Side-chain changes in a nanobody directed at an antibiotic biosynthesis monooxygenase

The starting design is a nanobody that lays its CDR3 loop along a strand of the target, an antibiotic biosynthesis monooxygenase, and rests CDR2 against the neighbouring helices. All structures and outcomes here are computed, and none draws on a binding measurement.

Target sequence: MVKKAIWVMLKAKPGKEAEVEAFLSQGGAMANEEPLTVNWYGVKIAPGMYGVFDTFADEEGRDAHLNGEIAKALMASAPDLFSNEIKIEKMEVLASK

Starting nanobody: EVQLLESGGGEVQPGGSLRLSCAASGFTFSDYGMSWYRQAPGKQREWVSTIFTSGLPSYAESVKGRFTISRDNAKNTLYLQMSSLRAEDTAVYYCAKAPDPNIEWFGKGGSLPYWGQGTLVTVKP

Predicted starting complex, target first:
């Protein structure tokens, strides 16, 4: 059962939409190699607006993800791909199915 | 009242080292992610490094392998050990407190309410 989550909202710089979508697809593929990341969703909210929502059983799994390659790639790519002030927000899961 | 006081800046030759410190008060230091930012003359403030509440560090690509962030929760102090300094590292360095215990990284930090006064690092040409 998942109890912890992370949310990140991502606004693509103009003209970077295809690159952002490719970046999110790569993130999904990389998530398959993270044994403590239970769910990982890269989503399109609206044209040019995206998000990542991921879930974990506990803080150990969430911390492992934050120290992992997906999080590192996000922080490294942020200046080139995104126009918003990106926040990595930790959350508690109140309900899941 | 949240207070952040940076120190340890100065002039250094290319390839040199400096250790920056940030003394923090007015909040429970161990509950927050802490970051270093820098601003070179005529440029926007940029993220340098973050140490998460867990103690795990993260670095901007431009400083990875050269800078080490650490924290001493007993002394309410954040550190940045800088080595292999280059001319492009010349900037005012700022200590920053995360705005909320649940926010571990916050990009450029342009809307943060809690900044120190900064400490100047000059790497001579």
């Amino acid at each position: 059962m998942v109890k912890k989550a992370i949310w990140v909202m991502l606004k693509a710089k103009p003209g970077k939409e295809a690159e952002v979508e490719a970046f999110l697809s790569q993130g999904g593929a990389m998530a398959n190699e993270e044994p403590l990341t239970v769910n990982w969703y890269g989503v399109k909210i609206a044209p040019g607006m995206y998000g990542v929502f991921d879930t974990f059983a506990d803080e150990e799994g969430r911390d492992a993800h934050l120290n992992g390659e997906i999080a590192k790639a996000l922080m490294a790519s942020a200046p080139d791909l995104f126009s918003n002030e990106i926040k990595i927000e930790k959350m508690e899961v109140l309900a899941s199915k | 009242e949240v207070q952040l006081l940076e120190s340890g800046g100065g002039e250094v030759q290319p390839g040199g080292s400096l250790r920056l410190s940030c003394a923090a008060s007015g909040f429970t230091f161990s509950d927050y992610g802490m970051s270093w930012y820098r601003q070179a003359p005529g440029k926007q403030r940029e993220w340098v490094s973050t140490i998460f509440t867990s103690g795990l560090p993260s670095y901007a690509e431009s400083v990875k392998g050269r800078f080490t962030i650490s924290r001493d929760n007993a002394k309410n102090t954040l550190y940045l050990q800088m080595s292999s300094l280059r001319a492009e590292d010349t900037a005012v360095y700022y200590c920053a407190k995360a705005p909320d215990p649940n926010i571990e990284w916050f990009g450029k930090g342009g809307s943060l309410p809690y900044w120190g006064q900064g400490t100047l690092v000059t790497v001579k040409p």

Numbering is sequential along each chain and follows no antibody scheme. Binder residues Asn102, Glu104, Trp105 and Gly107 pair through backbone hydrogen bonds with the target strand that carries Ile86, Ile88 and Lys90. On the helical side, the binder's Trp47 and Ser58 lie against target Met75, and its Phe52 against target Leu66. Each round is compared with the best design so far, called the reference.

Round 1 tests Ile103Lys, at a CDR3 residue that leans on target Lys87. The edit is predicted to be severely damaging. No reliable binding pose emerges, perhaps because a hydrophobic contact with the lysine's carbon chain gives way to two adjacent positive charges.

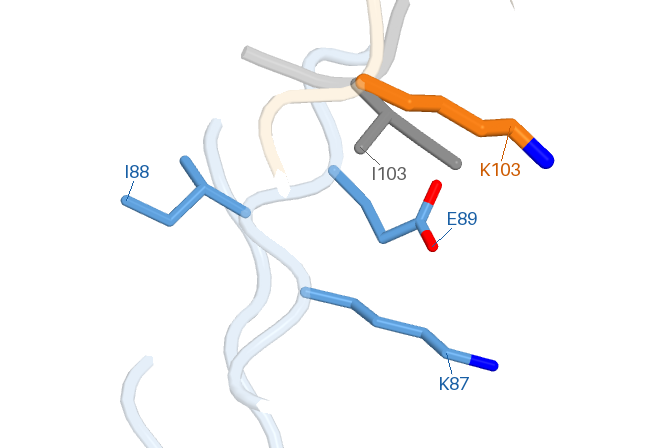
Ile103Lys is shown with the old side chain in gray, the new one in orange, and target Lys87, Ile88 and Glu89 in blue. These views use one predicted model apiece and draw its polar contacts as dashes; the text counts only contacts that most of the models share.

Round 2 puts an aromatic ring at the same contact with target Lys87, through Ile103Tyr. This too is predicted to be very damaging, and the nanobody's placement becomes uncertain. Tyrosine is neutral, so size or shape probably matters here as well as charge.

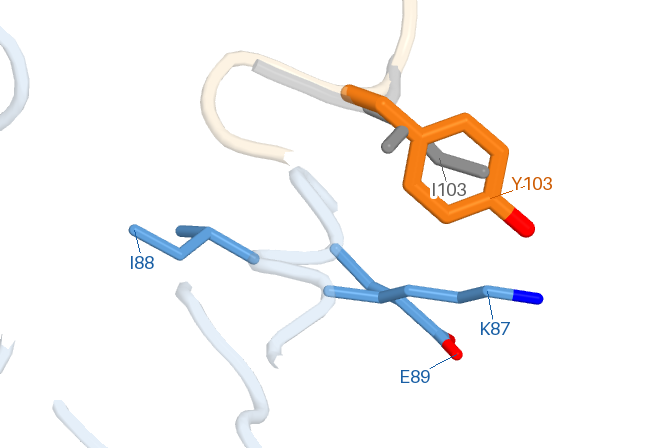
Ile103Tyr appears beside target Lys87, Ile88 and Glu89.

In round 3, Trp105Val shrinks a CDR3 residue that touches target Met75, Ala78, Ile86 and Ile88 and pairs with the Ile88 backbone. The change is predicted to be advantageous, and the variant becomes the reference. The pose shifts, leaving valine against target Glu85, to which binder Ser111 now hydrogen bonds. Binder Phe52 moves from target Leu66 to Ile88, while binder Trp47 and Leu56 part from target Met75 and Asp63, respectively. A small, strand-favoring side chain may let the loop settle differently along the target.

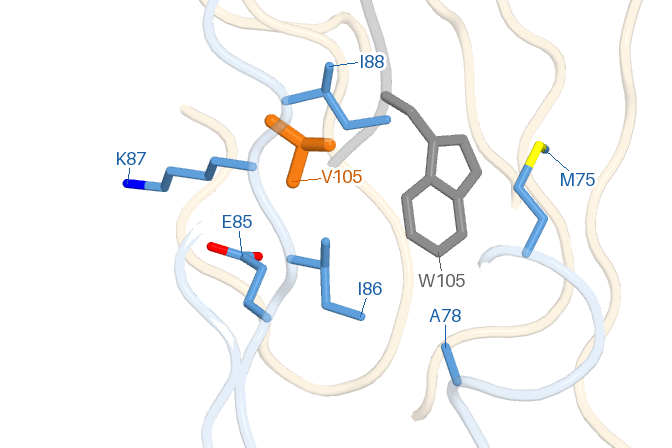
Trp105Val is drawn with target Met75, Ala78 and Glu85 through Ile88.

Round 4 makes Gly109Glu in CDR3, where the glycine only grazes target Glu85. The predicted effect is damaging. Glutamate comes into no fuller contact, and it may cost the loop flexibility while bringing like charges together.

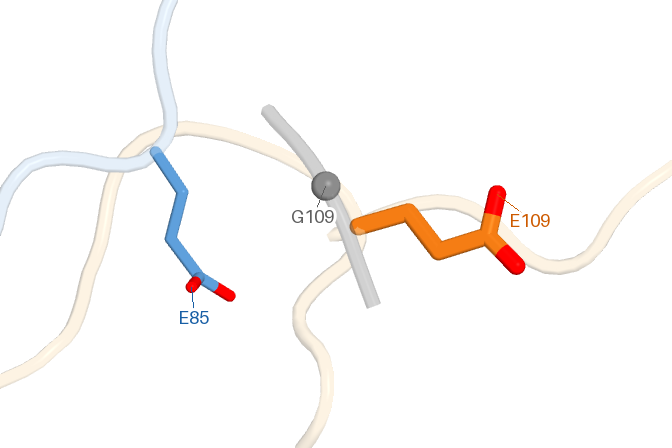
Gly109Glu is shown near target Glu85.

The edit in round 5, Phe52Asp, replaces a CDR2 ring that lies against target Met75 and Ile88. It is predicted to be severely damaging. The model finds no dependable pose, plausibly because a short, charged group is a poor partner for these hydrophobic side chains.

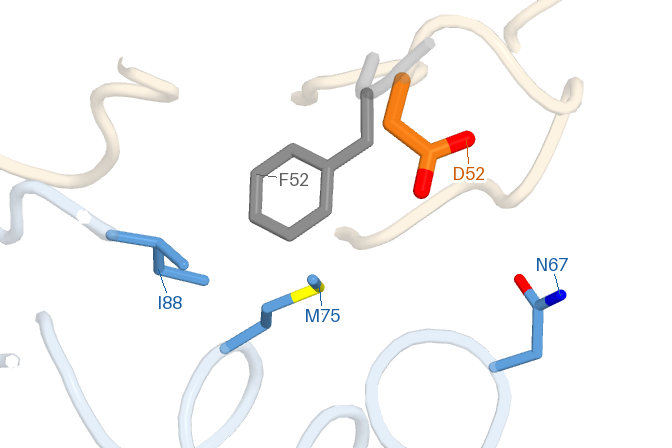
Phe52Asp is shown with target Asn67, Met75 and Ile88.

Round 6 returns to the glycine that brushes target Glu85, with Gly109Pro. Proline is predicted to be damaging. It remains at the margin, although binder Gly110 gains a backbone hydrogen bond to Glu85. The constraint that proline places on the loop may outweigh that bond.

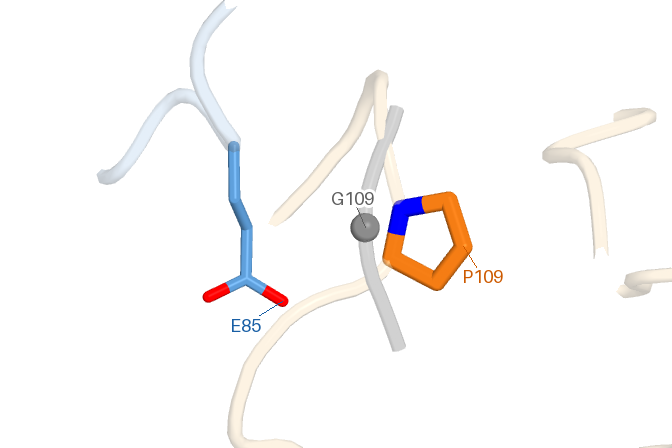
Gly109Pro appears alongside target Glu85.

Round 7 tries Gly109Ser at the same glancing contact, and the prediction is again a damaging one. Serine hardly reaches target Glu85 either. Since charged, rigid and small polar replacements all lose ground, the loop probably needs a backbone shape that glycine adopts most easily.

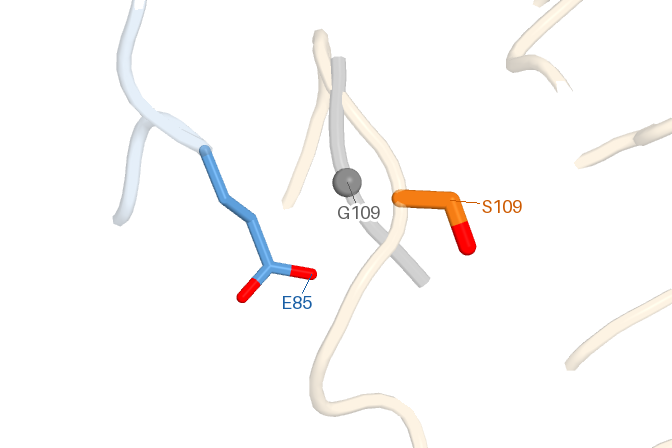
Gly109Ser is drawn next to target Glu85.

In round 8, Gly107Met alters a CDR3 position that has no persistent target contact in the reference. The edit is predicted to be advantageous and is carried forward. Methionine reaches target Ala78, Pro79, Phe82 and Ile86, and covering this hydrophobic patch is the likely benefit. Nearby, binder Val105 meets target Lys87, and binder Lys108 and Gly110 engage target Glu85. Binder Glu104 loses its salt bridge to target Lys90, and binder Phe106 its contact with target Leu74.

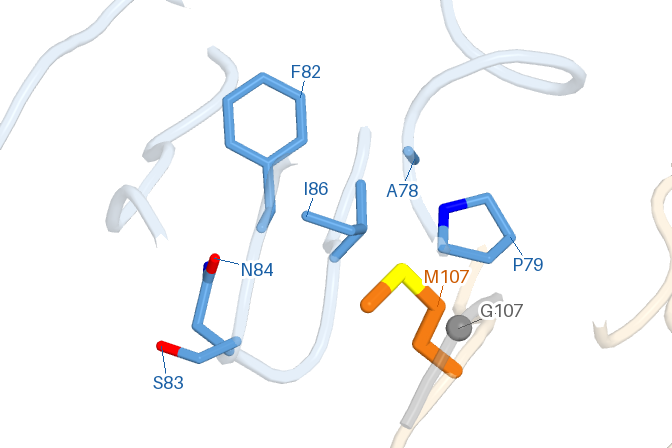
Gly107Met is shown among target residues including Ala78, Pro79, Phe82 and Ile86.

Round 9 applies Ile103Thr to the isoleucine resting on target Lys87. The substitution is predicted to be damaging. Threonine still touches Lys87, but binder Val105 no longer does. Together with the lysine and tyrosine results, this suggests that the position prefers a side chain both branched and hydrophobic, and threonine supplies only the branching.

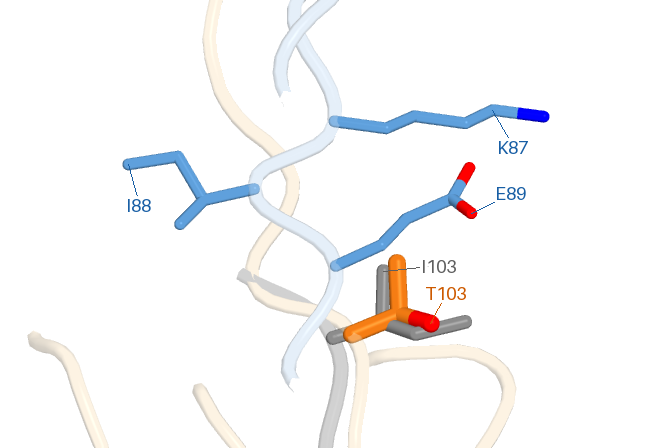
Ile103Thr is drawn with target Lys87, Ile88 and Glu89.

Round 10 combines Tyr59Thr, Glu104Pro and Phe106Trp. Binder Tyr59 skims target Pro79, and Glu104 pairs with the backbone of target Ile88. Binder Phe106 touches target Met75, Ala78 and Ile86 and pairs with the Ile86 backbone. Together the edits are predicted to be very damaging, with no trustworthy pose. Proline lacks the amide hydrogen used in strand pairing and tryptophan may crowd its site, but no single edit can be blamed.

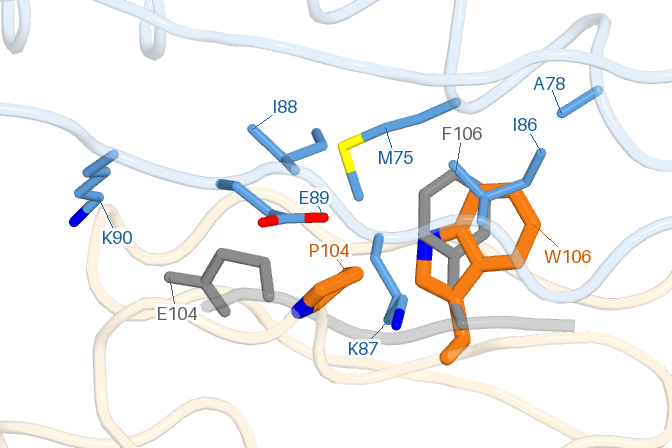
Phe106Trp and Glu104Pro are overlaid on the reference pose, with target Met75, Ala78 and Ile86 through Lys90.

Round 11 makes only Glu104Arg, at the residue paired with target Ile88. A severely damaging effect is predicted, and the binding mode is left unresolved. Arginine can still make backbone hydrogen bonds, so the likelier trouble is its length or its positive charge near target Lys90.

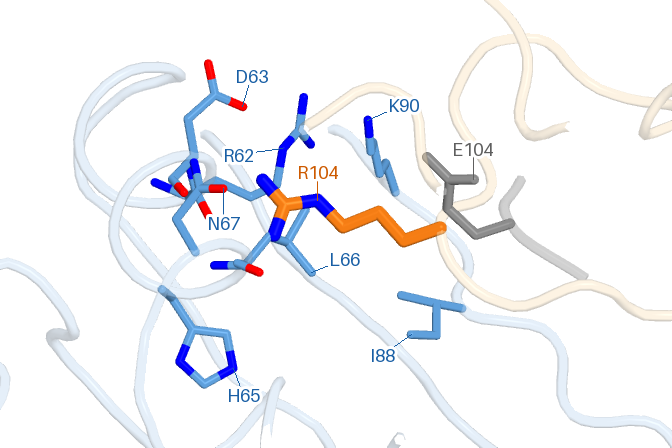
Glu104Arg is overlaid on the reference pose, among target residues including Arg62, Leu66, Ile88 and Lys90.

In round 12, Gly110Ser changes a CDR3 residue whose backbone hydrogen bonds to target Glu85. It is predicted to be tolerated, with essentially no change, and the reference keeps glycine. Serine retains that bond and adds another to Glu85, which may do little more than replace an interaction with water.

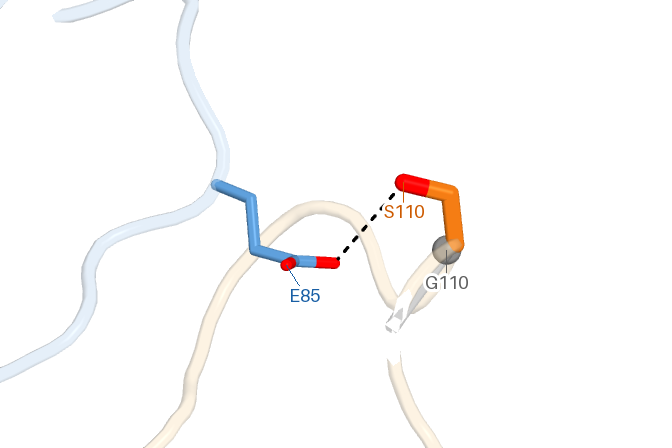
Gly110Ser is shown beside target Glu85.

Round 13 brings together Ser58Ala, Met107Gly and Lys108Gly. Binder Ser58 touches target Met75 and hydrogen bonds to its backbone, Met107 covers the patch around target Phe82, and Lys108 lies against target Glu85. The set is predicted to be damaging. Alanine keeps the Met75 contact without the hydrogen bond, and both glycines merely skim target Asn84 and Glu85. Binder Phe106 regains target Leu74, but Trp47 leaves target Pro79 and Gly110 loses its bond to Glu85. Given round 8, removal of the methionine is a likely contributor.

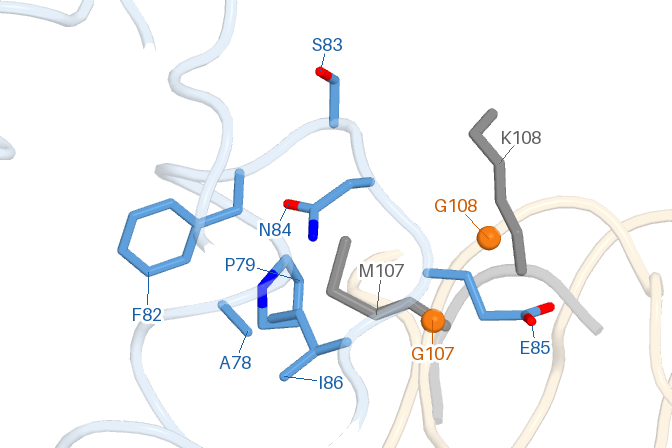
Met107Gly and Lys108Gly appear with target Ala78, Pro79 and Phe82 through Ile86.

Round 14 tests Val105Asn, where valine touches target Glu85 and Lys87. Asparagine is predicted to be highly damaging, and no convincing pose remains. It is more polar than valine or the original tryptophan and less inclined to form a strand, so it may unsettle the paired stretch of CDR3.

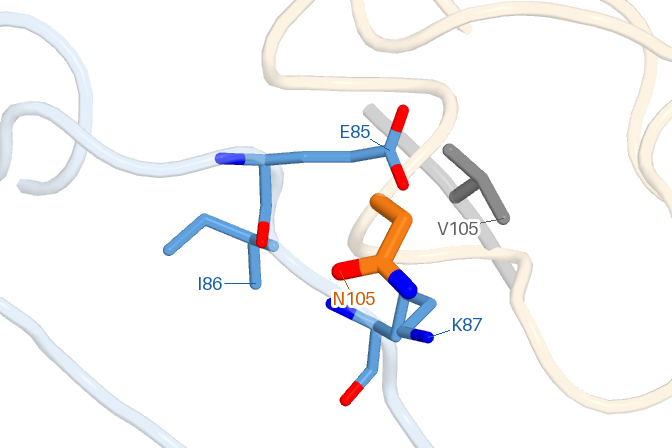
Val105Asn is overlaid on the reference pose, beside target Glu85, Ile86 and Lys87.

Round 15 combines Ser58Ala, Ala98Pro and Lys108Gly. The serine contacts target Met75 and the lysine target Glu85, while Ala98, at the base of CDR3, has no lasting contact with the target. This combination is predicted to be advantageous, and all three edits enter the reference. Ala58 stays against Met75, Pro98 makes no steady contact, and Gly108 grazes target Asn84 and Glu85. Binder Glu104 recovers its packing and salt bridge with target Lys90, while binder Phe52, Val105 and Phe106 lose target Ile88, Lys87 and Met75, respectively. Proline may help set the loop's shape, but its role is not isolated, because the similar variant in round 13 also lacks Met107.

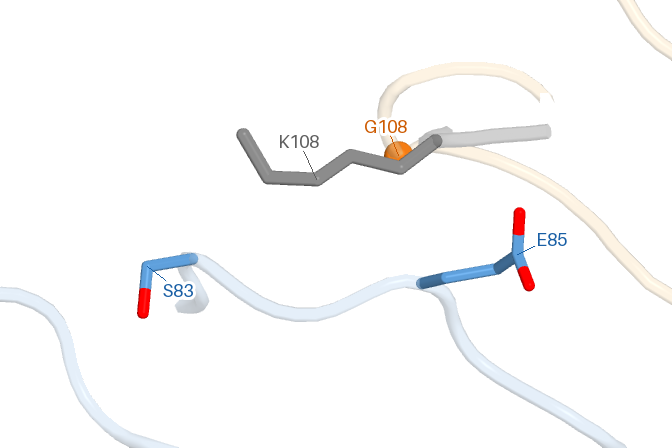
Lys108Gly is drawn with target Ser83 and Glu85.

Round 16 introduces Glu104Asp, Phe106Tyr and Gly108Asn. The glutamate pairs with target Ile88 and bridges to Lys90, the phenylalanine lies against target Ala78, Ile86 and Ile88, and the glycine brushes target Asn84 and Glu85. The result is predicted to be severely damaging. Backbone pairing survives and Asn108 meets Glu85, but the salt bridge disappears. Tyr106 touches target Lys87 in place of the hydrophobic residues, and binder Met107 loses target Phe82. The edits cannot be separated, but strand pairing alone appears insufficient.

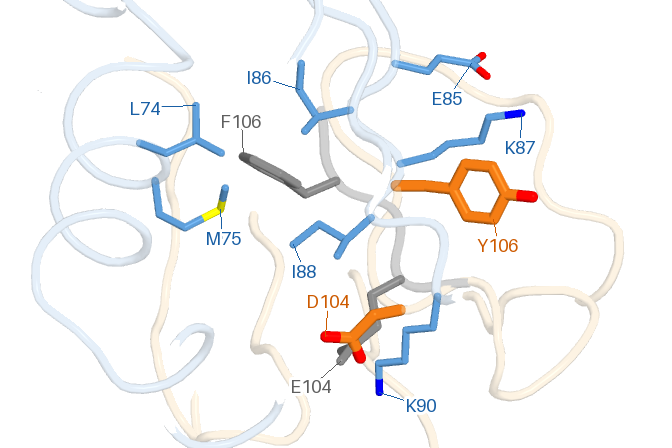
Phe106Tyr and Glu104Asp are shown with target residues including Met75, Ile86, Lys87, Ile88 and Lys90.

In round 17, Ser54Gln lengthens a CDR2 residue that only just reaches target Leu66 and Asn67. The edit is predicted to be damaging. Glutamine makes fuller contact with both, so the contacts do not explain the outcome.

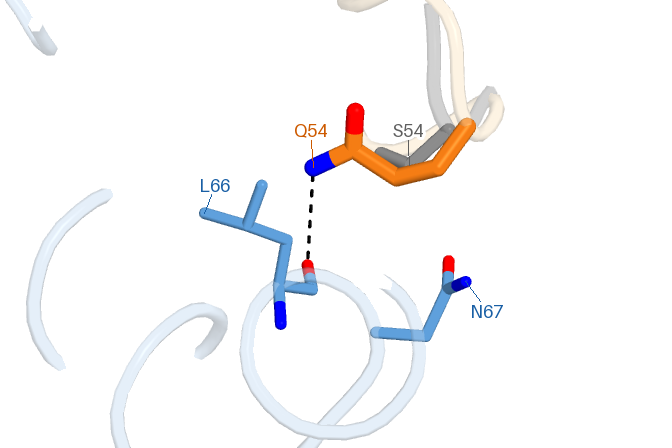
Ser54Gln appears next to target Leu66 and Asn67.

Round 18 makes Ala58Phe at the CDR2 alanine beside target Met75. The ring is predicted to be very damaging. It still touches Met75, and binder Phe52 and Phe106 regain target Ile88 and Met75, respectively, but binder Trp47 loses target Pro79 and Leu56 loses Met75. A site that accommodates serine or alanine may be unable to take a ring without displacing its neighbours.

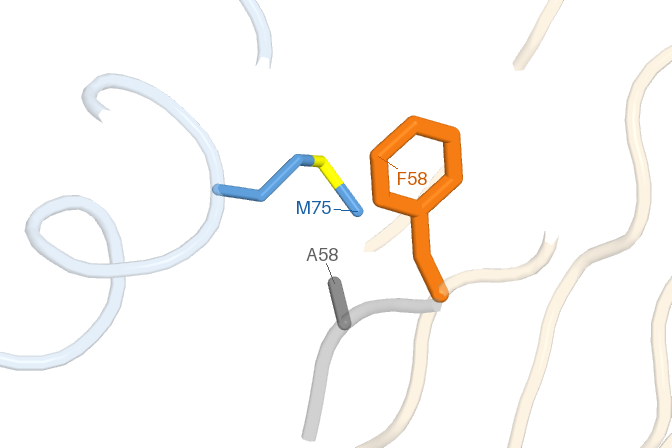
Ala58Phe is shown with target Met75.

The best design overall is the reference from round 15, which carries Ser58Ala, Ala98Pro, Trp105Val, Gly107Met and Lys108Gly. It is predicted to be a large improvement on the start, and its interface is modelled with confidence.

Final nanobody: EVQLLESGGGEVQPGGSLRLSCAASGFTFSDYGMSWYRQAPGKQREWVSTIFTSGLPAYAESVKGRFTISRDNAKNTLYLQMSSLRAEDTAVYYCAKPPDPNIEVFMGGGSLPYWGQGTLVTVKP

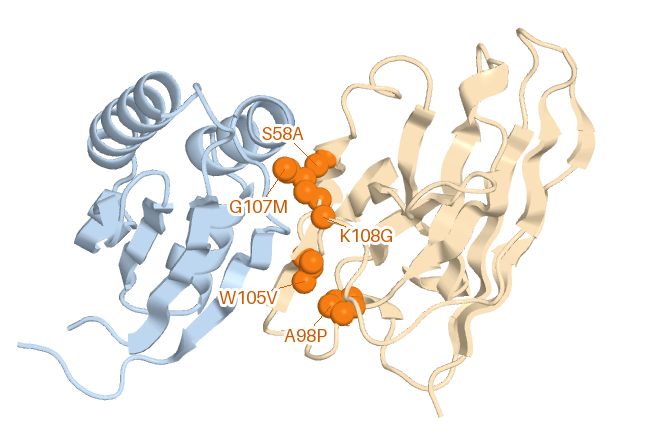
The whole final complex is shown with the target in pale blue, the binder in pale orange and the side chains that differ from the start as orange spheres.

The predictions favor a binder that pairs with the target's strand and covers the hydrophobic surface beside it. Binder Asn102, Glu104 and Phe106 supply the backbone pairing, to target Lys90, Ile88 and Ile86, respectively. Along this stretch the preferred side chains are branched and hydrophobic at 103 and 105, glutamate at 104 to reach target Lys90, and phenylalanine at 106. Methionine at 107 covers target Ala78, Pro79, Phe82 and Ile86, and binder Ser111 hydrogen bonds to target Glu85. On the helical side, binder Phe52, Leu56 and a small residue at 58 gather around target Met75, with framework Trp47 against target Pro79.

The same predictions argue against lysine or tyrosine at binder position 103, arginine at 104, asparagine at 105, aspartate at 52, and added bulk at 54 or 58. They favor leaving glycine at 109, and they suggest caution with combined edits that disturb Glu104 and Phe106, even when each substitution looks conservative.